A binder for this site has to cover exposed hydrocarbon while accommodating the polar and charged groups scattered through it. The target, a four helix bundle protein from Cytophagales, presents a helical face where leucines, isoleucines and phenylalanines lie among lysines, acidic side chains and an asparagine. Covering the oily groups is generally favorable, but a polar group stripped of water needs a new partner.

The target sequence is: MPNYSNLQEKAINFAIQIKDLNHLLKFKKEFVIADQIFRSSTSVGANIWEAKYSESRNDLIHKYAISLKEINETLFWLDLLFKSQVISLEQYQILFEKGEEILKILITIIKKLKGI

The starting binder is a nanobody: QVQLVESGGGLVQAGGSLRLSCAASGRTSDIDLMGWFRQAQGKEREFVATIMVIIDTTYYTNSVKGRFTISRDDATNTVYLQMNSLKPEDTAIYYCAANVNSPIVLRFVRGEVDYWGQGTQVTVSS

Predicted structure:
């Protein structure tokens, strides 16, 4: 089993980095994307956090599935910000790599919980 | 190593329906994304639809939303594309695609695909 405390720490750090990016985006008047990426990124961490208190295996899988969907959405917004030249390649690569790391951990956990 | 075999292509009149199938064989337990691309004559291969295998979440290109439905049969490792309300501009070779150990939808949509099928022709007459 992956280390749950490590996943939670990664998700919190990722959300903090997106929060910092969110401030920059709002300064640049990118209000719509800023709201979208903030919502999706914080939802990743929130559902990973809530998974710790799940009442059943199915509830646990459901919580992680929500996080998996939200991390994929967050990666989409990062790509949009890069392709529209709002953020640099360096900013994009750093955040994308961290999001990808979380995504891979979530898939591994869900597969184990499903006995795959 | 994964092998993908498409079937179900053919000729259909505008407004009609077709159902494509893609059977996966080999090391199928590693597949995270399965889906469909299409390539019209003289054009680049483009993303159509994908399904994230473990949680059955689906994604579509805008031009097919509401008309096409991707689904999966876990027991047979088969993915289906139900194509309704077909238009002449849907005419293309449709390719099944799969990514292993890579659940990142964005990479798949961009065409960063590990395994391709042989393709099946869909022709929609006006």
């Amino acid at each position: 089993m992956p280390n749950y405390s490590n996943l939670q720490e990664k998700a919190i750090n990722f959300a903090i980095q997106i929060k910092d990016l969110n401030h920059l985006l709002k300064f640049k008047k990118e209000f719509v994307i800023a709201d979208q990426i903030f919502r999706s990124s914080t939802s990743v961490g929130a559902n990973i956090w809530e998974a710790k208190y799940s009442e059943s295996r199915n509830d646990l899988i459901h919580k992680y599935a929500i996080s998996l969907k939200e991390i994929n959405e967050t990666l989409f917004w990062l790509d949009l910000l890069f392709k529209s030249q709002v953020i640099s390649l360096e900013q994009y690569q750093i955040l994308f790599e961290k999001g990808e790391e979380i995504l891979k951990i979530l898939i591994t956990i869900i597969k184990k919980l499903k006995g795959i | 190593q994964v092998q993908l075999v498409e079937s179900g292509g053919g000729l259909v009149q505008a407004g009609g329906s077709l159902r494509l199938s893609c059977a996966a064989s080999g090391r199928t337990s590693d597949i995270d994304l399965m889906g469909w691309f299409r390539q019209a004559q003289g054009k680049e291969r483009e993303f159509v639809a994908t399904i994230m295998v473990i949680i059955d979440t689906t994604y579509y290109t805008n031009s097919v939303k509401g008309r096409f439905t991707i689904s999966r049969d876990d027991a047979t490792n088969t993915v289906y594309l139900q194509m309704n309300s077909l238009k002449p501009e849907d005419t293309a070779i449709y390719y099944c695609a799969a990514n292993v150990n890579s659940p990142i939808v964005l990479r798949f949509v961009r065409g960063e695909v590990d395994y391709w099928g042989q393709g099946t022709q869909v022709t929609v007459s006006s």

Residues are numbered sequentially along each chain, not by an antibody scheme. None of these binders has been made or tested, and all structures and outcomes are computed.

In the starting model, the binder's CDR2 loop lies against target Leu68, Ile110 and the neighboring lysines. Its CDR3 loop runs past target Asn72 toward Asp79 and Phe96, while CDR1 supplies a salt bridge. Each variant is built from the best design so far, called the parent sequence, and compared with it.

How should the M52T/I55F variant rank against the starting design? Far below it in predicted binding. In the parent's CDR2, Met52 rests against target Leu68, and Ile55 against target Ala65, Leu68 and Lys69. With one side chain shortened and the other enlarged to a ring, the binder can no longer be placed reliably. A spoiled fit around target Leu68 is plausible, though neither substitution can be blamed individually.

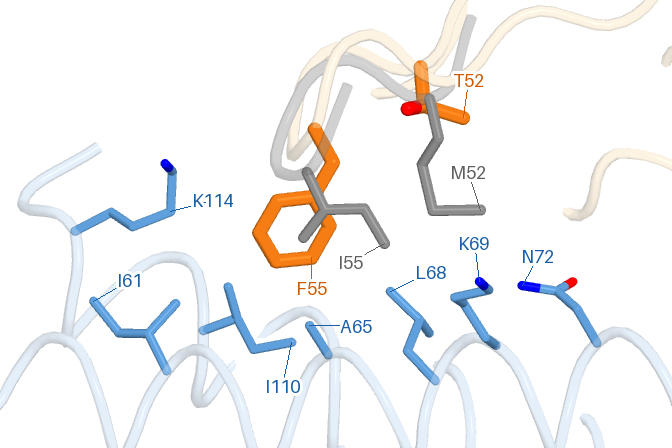
The I55F and M52T substitutions near target Ala65, Leu68 and Lys69, with old side chains in gray, new ones in orange and target residues in blue. Only one of the repeated predictions is pictured each time, with dashes for its possible hydrogen bonds; only those that persist from model to model count as bonds in the text.

Does L106H enhance binding? Yes, it is predicted to, and this variant becomes the parent sequence. In CDR3, Leu106 lies against target Asp79 and Phe96, offering the carboxylate only hydrocarbon. Histidine hydrogen-bonds to that aspartate and contacts target Leu75 and Phe76, so a polar ring seems to suit this mixed patch. Binder Arg107 also shifts, leaving target Glu100 for a salt bridge with Asp79 and a hydrogen bond to Tyr92.

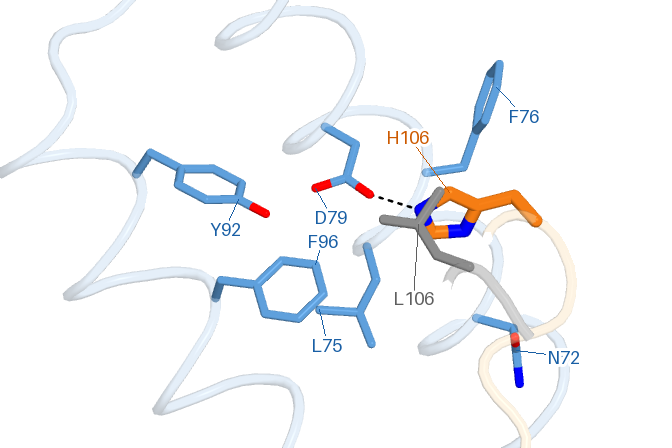
The L106H substitution beside target Leu75, Phe76, Asp79 and Phe96.

What happens to affinity when I54M/S102Q is introduced? Predicted affinity falls. Binder Ile54, in CDR2, nestles among target Leu68, Ile107, Ile110 and Lys111. Methionine keeps the backbone hydrogen bond to target Lys114 and the Lys111 contact, but trades the other three neighbors for Ile116. Binder position 102 makes no lasting contact as either serine or glutamine, so the lost packing is the likelier cause.

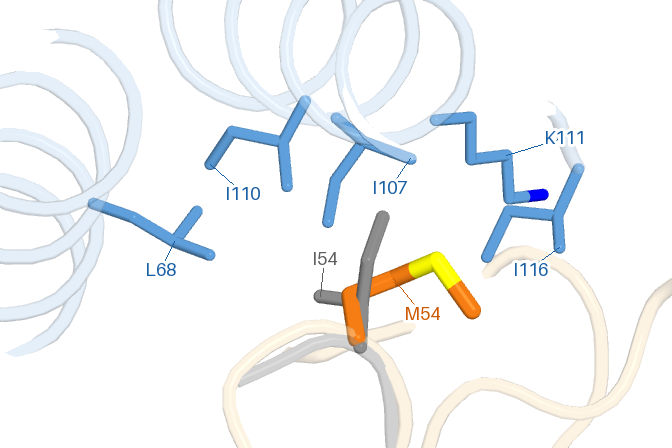
The I54M substitution among target Leu68, Ile107, Ile110, Lys111 and Ile116.

Does P103F leave the nanobody binding better or worse than the parent sequence? Worse, by prediction. Like proline, phenylalanine at this CDR3 position touches target Leu103 and Ile107 and hydrogen-bonds through its backbone to target Asn72. Next door, however, binder Ile104 loses contact with target Leu103. The larger ring, or the loss of proline's rigidity, may alter how the loop sits.

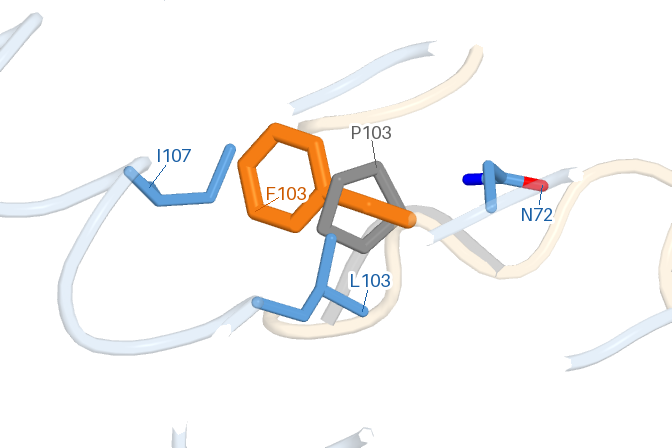
The P103F substitution with target Asn72, Leu103 and Ile107.

Where does D32N/T57R rank against the parent sequence? About level in predicted binding, so the parent is kept. Binder Asp32, in CDR1, forms a salt bridge with target Lys111, whereas asparagine only grazes the target. In CDR2, Arg57 contacts target Lys69 as threonine does, but brings like charges together, and binder Ile55 loses touch with that lysine. These changes look costly, and the contacts do not explain why they are tolerated.

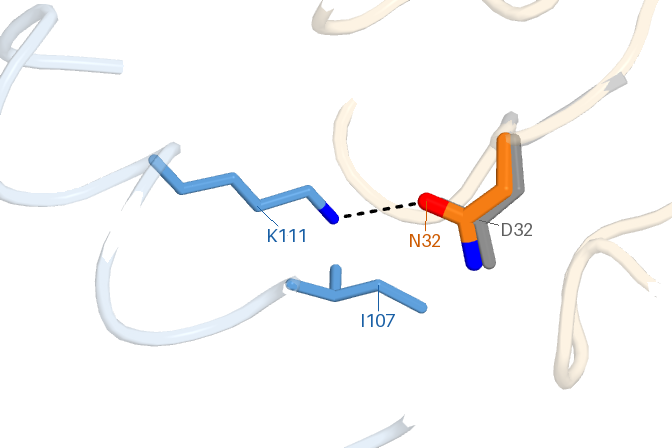
The D32N substitution near target Ile107 and Lys111.

Does T57D strengthen binding? No, it sharply reduces predicted binding. Binder Thr57 lies against target Lys69, so an aspartate might seem well placed for a salt bridge, yet the variant yields no dependable model of the complex. The reason is unclear, although a carboxylate is expensive to remove from water unless its partner is positioned precisely.

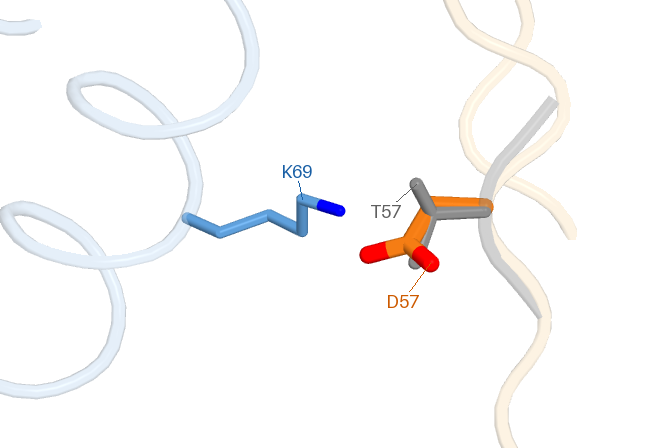
The T57D substitution beside target Lys69, with the variant laid onto the parent's pose.

How does affinity respond to P103M/I104A? It is predicted to drop steeply. Binder Pro103 covers target Leu103 and Ile107, while binder Ile104 reaches target Leu75, Phe96, Glu100 and Leu103. The variant has no trustworthy bound arrangement. Alanine probably leaves much of this patch uncovered, and methionine may loosen the loop, but their effects cannot be separated.

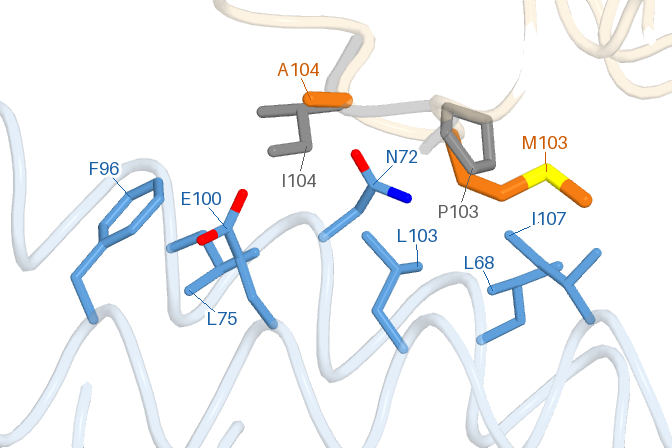
The P103M and I104A substitutions, laid onto the parent's pose, near target Leu75, Phe96, Leu103 and Ile107.

Is binding better or worse with R107S? The prediction is worse. Binder Arg107, in CDR3, pairs with target Asp79, hydrogen-bonds to Tyr92 and leans on Phe96. Serine, short and uncharged, keeps none of these contacts, and binder His106 also loses its hydrogen bond to target Asp79. A new contact between binder Ile54 and target Ile116 apparently does not compensate.

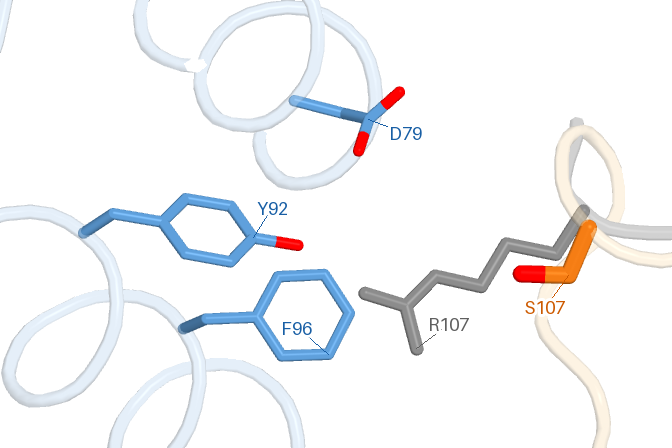
The R107S substitution with target Asp79, Tyr92 and Phe96.

How should P103T be ranked against the parent sequence? Below it in modelled binding. Threonine retains the backbone hydrogen bond to target Asn72, adds another to the same residue and still touches target Ile107. However, neither it nor binder Ile104 now contacts target Leu103. The added hydrogen bond seems not to repay the loss of proline's packing or shape.

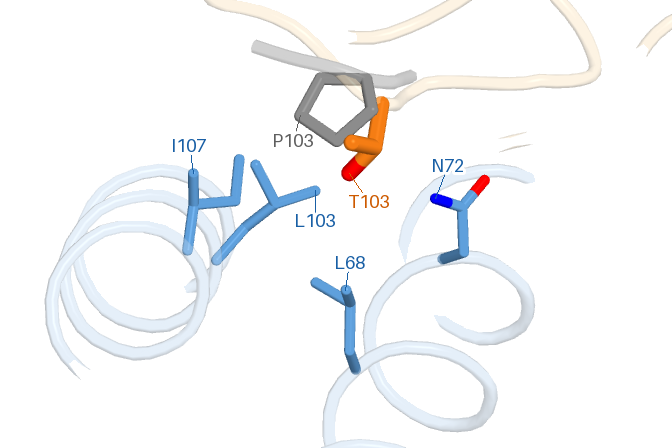
The P103T substitution among target Leu68, Asn72, Leu103 and Ile107.

Does I54W/R107Y improve binding? No, it is expected to weaken it. Binder Trp54 reaches target Ile116 but gives up Leu68 and Ile110, as methionine does. Binder Tyr107 stays against target Phe96 without arginine's bonds to Asp79 and Tyr92. The binder also loses the links from Asp32, Ile55 and His106 to target Lys111, Lys69 and Asp79, respectively. Either substitution could be responsible.

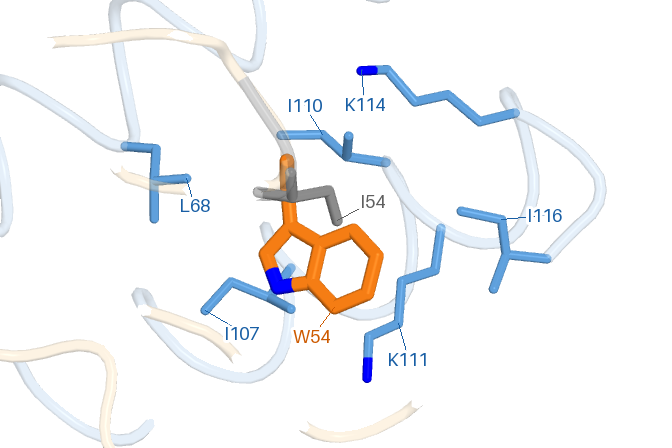
The I54W substitution near target Leu68, Ile107, Ile110, Lys111 and Ile116.

What does I54F/H106R do to affinity? Computed affinity falls a long way, and no convincing complex emerges. Phenylalanine may fit poorly where binder Ile54 meets target Leu68 and Ile110, in keeping with the other replacements there. Arginine could in principle pair with target Asp79, but lacks the compact ring that binder His106 sets against target Leu75 and Phe76. Both explanations are conjecture.

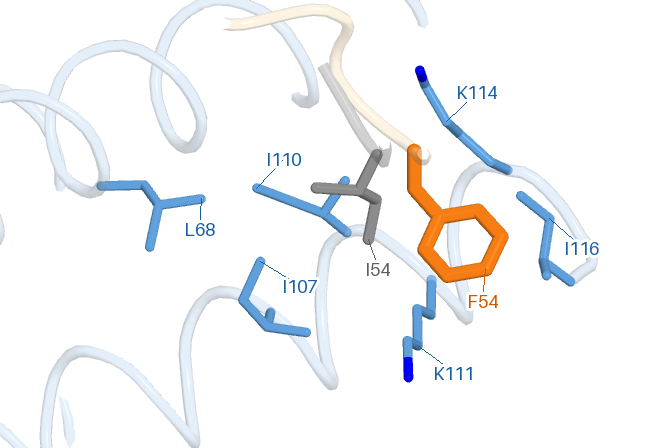
The I54F substitution with target Leu68, Ile107, Ile110 and Lys114.

Does I55R/I104P leave binding better or worse? Much worse in the prediction, with the binder's position left uncertain. Binder Ile55 sits against target Ala65, Leu68, Lys69 and Ile110, where arginine would bring positive charge to hydrocarbon and a lysine. Proline at binder position 104 would constrain the backbone and have less reach toward target Leu75 and Phe96. Both loops may therefore suffer.

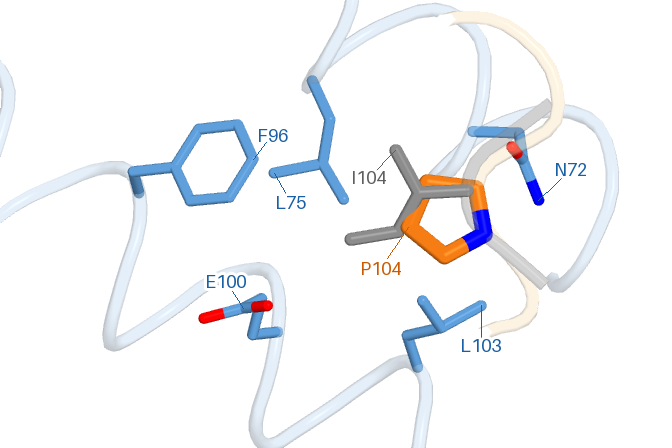
The I104P substitution, laid onto the parent's pose, near target Leu75, Phe96, Glu100 and Leu103.

Where does I104L/R110P stand relative to the parent sequence? Roughly level in computed binding, and it is not carried forward. Binder Leu104 preserves the contacts with target Leu75, Phe96 and Leu103, though not Glu100. Proline at binder position 110, in CDR3, removes a salt bridge with target Asp79 along with a close approach to the like-charged Lys83, changes that may offset each other. Binder Asp32, Ile54 and Val105 also shed contacts, with little net effect.

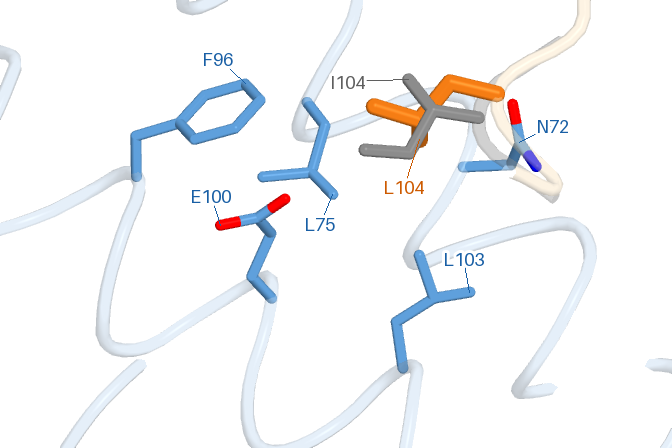
The I104L substitution among target Leu75, Phe96, Glu100 and Leu103.

Does Y59W/R110E enhance binding? No, predicted binding is essentially unaltered, and the parent stays. Binder Tyr59, in CDR2, only brushes target Lys69, and neither Trp59 nor Glu110 holds any consistent contact. The salt bridges from binder Arg110 to target Asp79 and from binder Asp32 to target Lys111 both disappear again, suggesting that they contribute little overall.

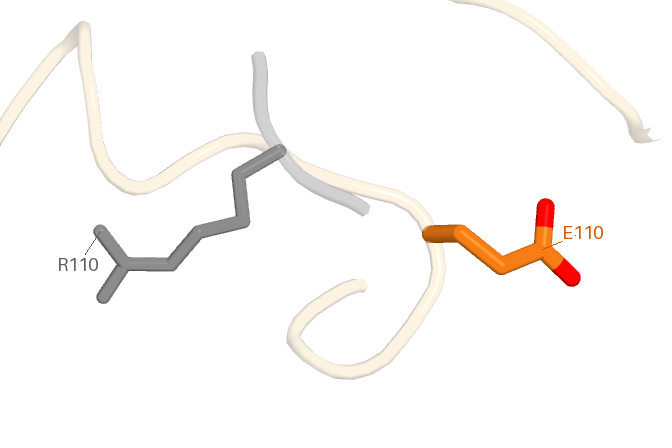
The R110E substitution, with the parent laid onto the variant's pose and no target residue near enough to draw.

What happens to affinity with M52L/S102N? Predicted affinity rises, making this the new parent sequence. Binder Leu52 touches target Leu68 just as methionine does, and Asn102, like serine, has no stable target contact. Meanwhile, binder Asp32 loses its salt bridge and binder Ile104 parts from target Leu103. The contacts do not account for the gain. A less flexible side chain at 52 or a better organized CDR3 might contribute.

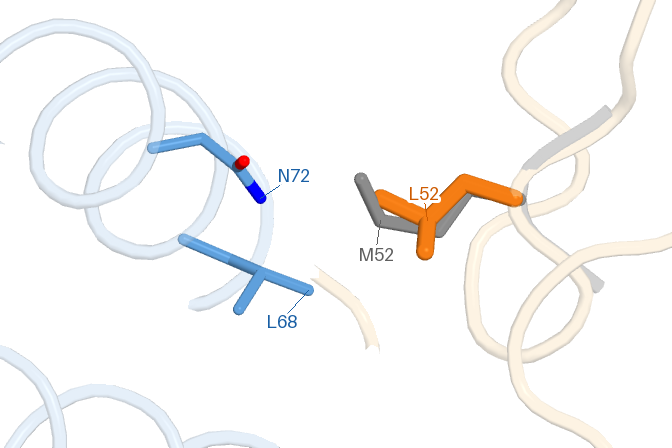
The M52L substitution beside target Leu68 and Asn72.

Is the nanobody better or worse at binding with R110G? Neither, as modelled binding looks about equal, so the parent is retained. Glycine removes both the attraction of binder Arg110 to target Asp79 and its repulsion from target Lys83. Made alone, this substitution is the clearest evidence that the arginine is dispensable in this setting.

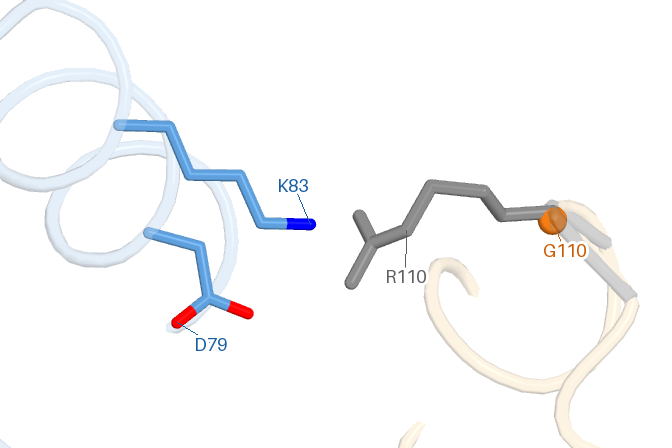
The R110G substitution with target Asp79 and Lys83.

How should L52M/H106L rank against the parent sequence? Far below it in predicted binding. Both positions return to their starting residues. Binder Met52 still meets target Leu68, but Leu106 loses histidine's hydrogen bond to target Asp79 and its contacts with Leu75 and Phe76. Binder Arg107 swings back to target Glu100, and binder Pro103 loses its backbone bond to target Asn72. This agrees with the earlier benefit of histidine, though position 52 may share responsibility.

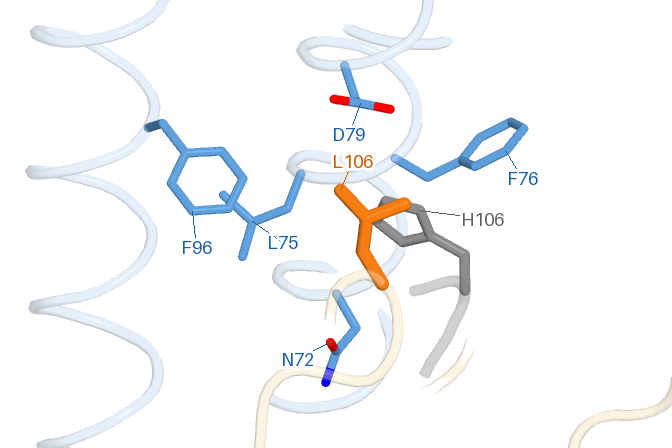
The H106L substitution near target Leu75, Phe76, Asp79 and Phe96.

Does P103A/I104Y enhance binding? Yes, predicted binding improves, and both substitutions are kept. Binder Ala103 preserves proline's contacts with target Asn72, Leu103 and Ile107. Tyr104 retains isoleucine's contacts with target Leu75 and Phe96, extends to Phe76 and Asp79, and hydrogen-bonds to Asp79 and the backbone of Leu75 and Phe76.

Around it, binder His106 lets go of target Leu75 and Asp79, and binder Ile54 of target Ile107, while binder Asp32 and Arg107 regain salt bridges to target Lys111 and Glu100. Tyrosine's ring and hydroxyl plausibly suit the mixed patch, but neither substitution is tried alone.

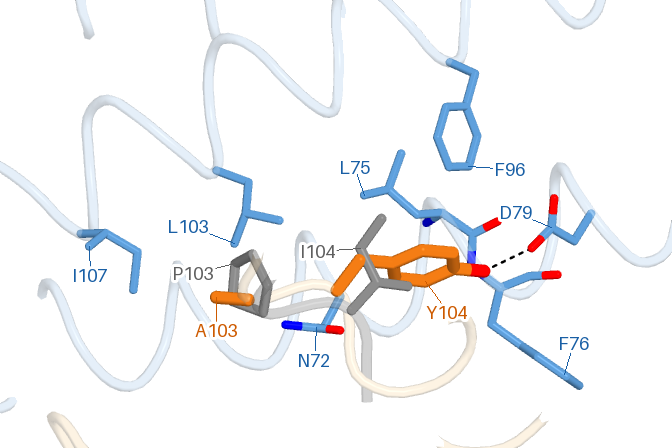
The I104Y and P103A substitutions among target Asn72, Leu75, Phe76, Asp79 and Phe96.

This last variant is the best overall, carrying M52L/S102N/P103A/I104Y/L106H. It is predicted to bind far better than the starting design, and its interface is modelled with confidence.

Its sequence is: QVQLVESGGGLVQAGGSLRLSCAASGRTSDIDLMGWFRQAQGKEREFVATILVIIDTTYYTNSVKGRFTISRDDATNTVYLQMNSLKPEDTAIYYCAANVNNAYVHRFVRGEVDYWGQGTQVTVSS

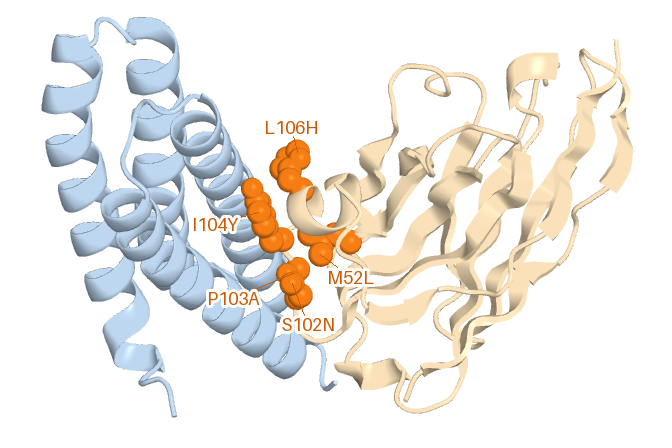
The whole final complex, with the target in pale blue, the binder in pale orange and side chains that differ from the start as orange spheres.

The predictions favor a binder that meets this target with two kinds of chemistry. Around target Leu68 and Ile110, they favor branched aliphatic side chains in CDR2, namely Leu52, Ile54 and Ile55, with a backbone hydrogen bond from position 54 to target Lys114. Leu52 shares its credit with binder Asn102. Around target Leu75, Phe76, Asp79 and Phe96, they favor CDR3 rings that can also hydrogen-bond, as His106 and Tyr104 can. Between these patches, binder position 103 does best as a compact proline, or as alanine alongside Tyr104, with its backbone and that of Val105 bonded to target Asn72.

Charges matter unevenly in these models. Arginine is favored at binder position 107, where it can reach target Asp79 or Glu100, whereas the salt bridges from binder Asp32 and Arg110 appear optional. Single substitutions argue against aspartate at binder position 57, phenylalanine or threonine at 103, and serine at 107. Paired substitutions argue, less directly, against methionine or aromatic rings at 54, phenylalanine or arginine at 55, alanine or proline at 104, and arginine at 106.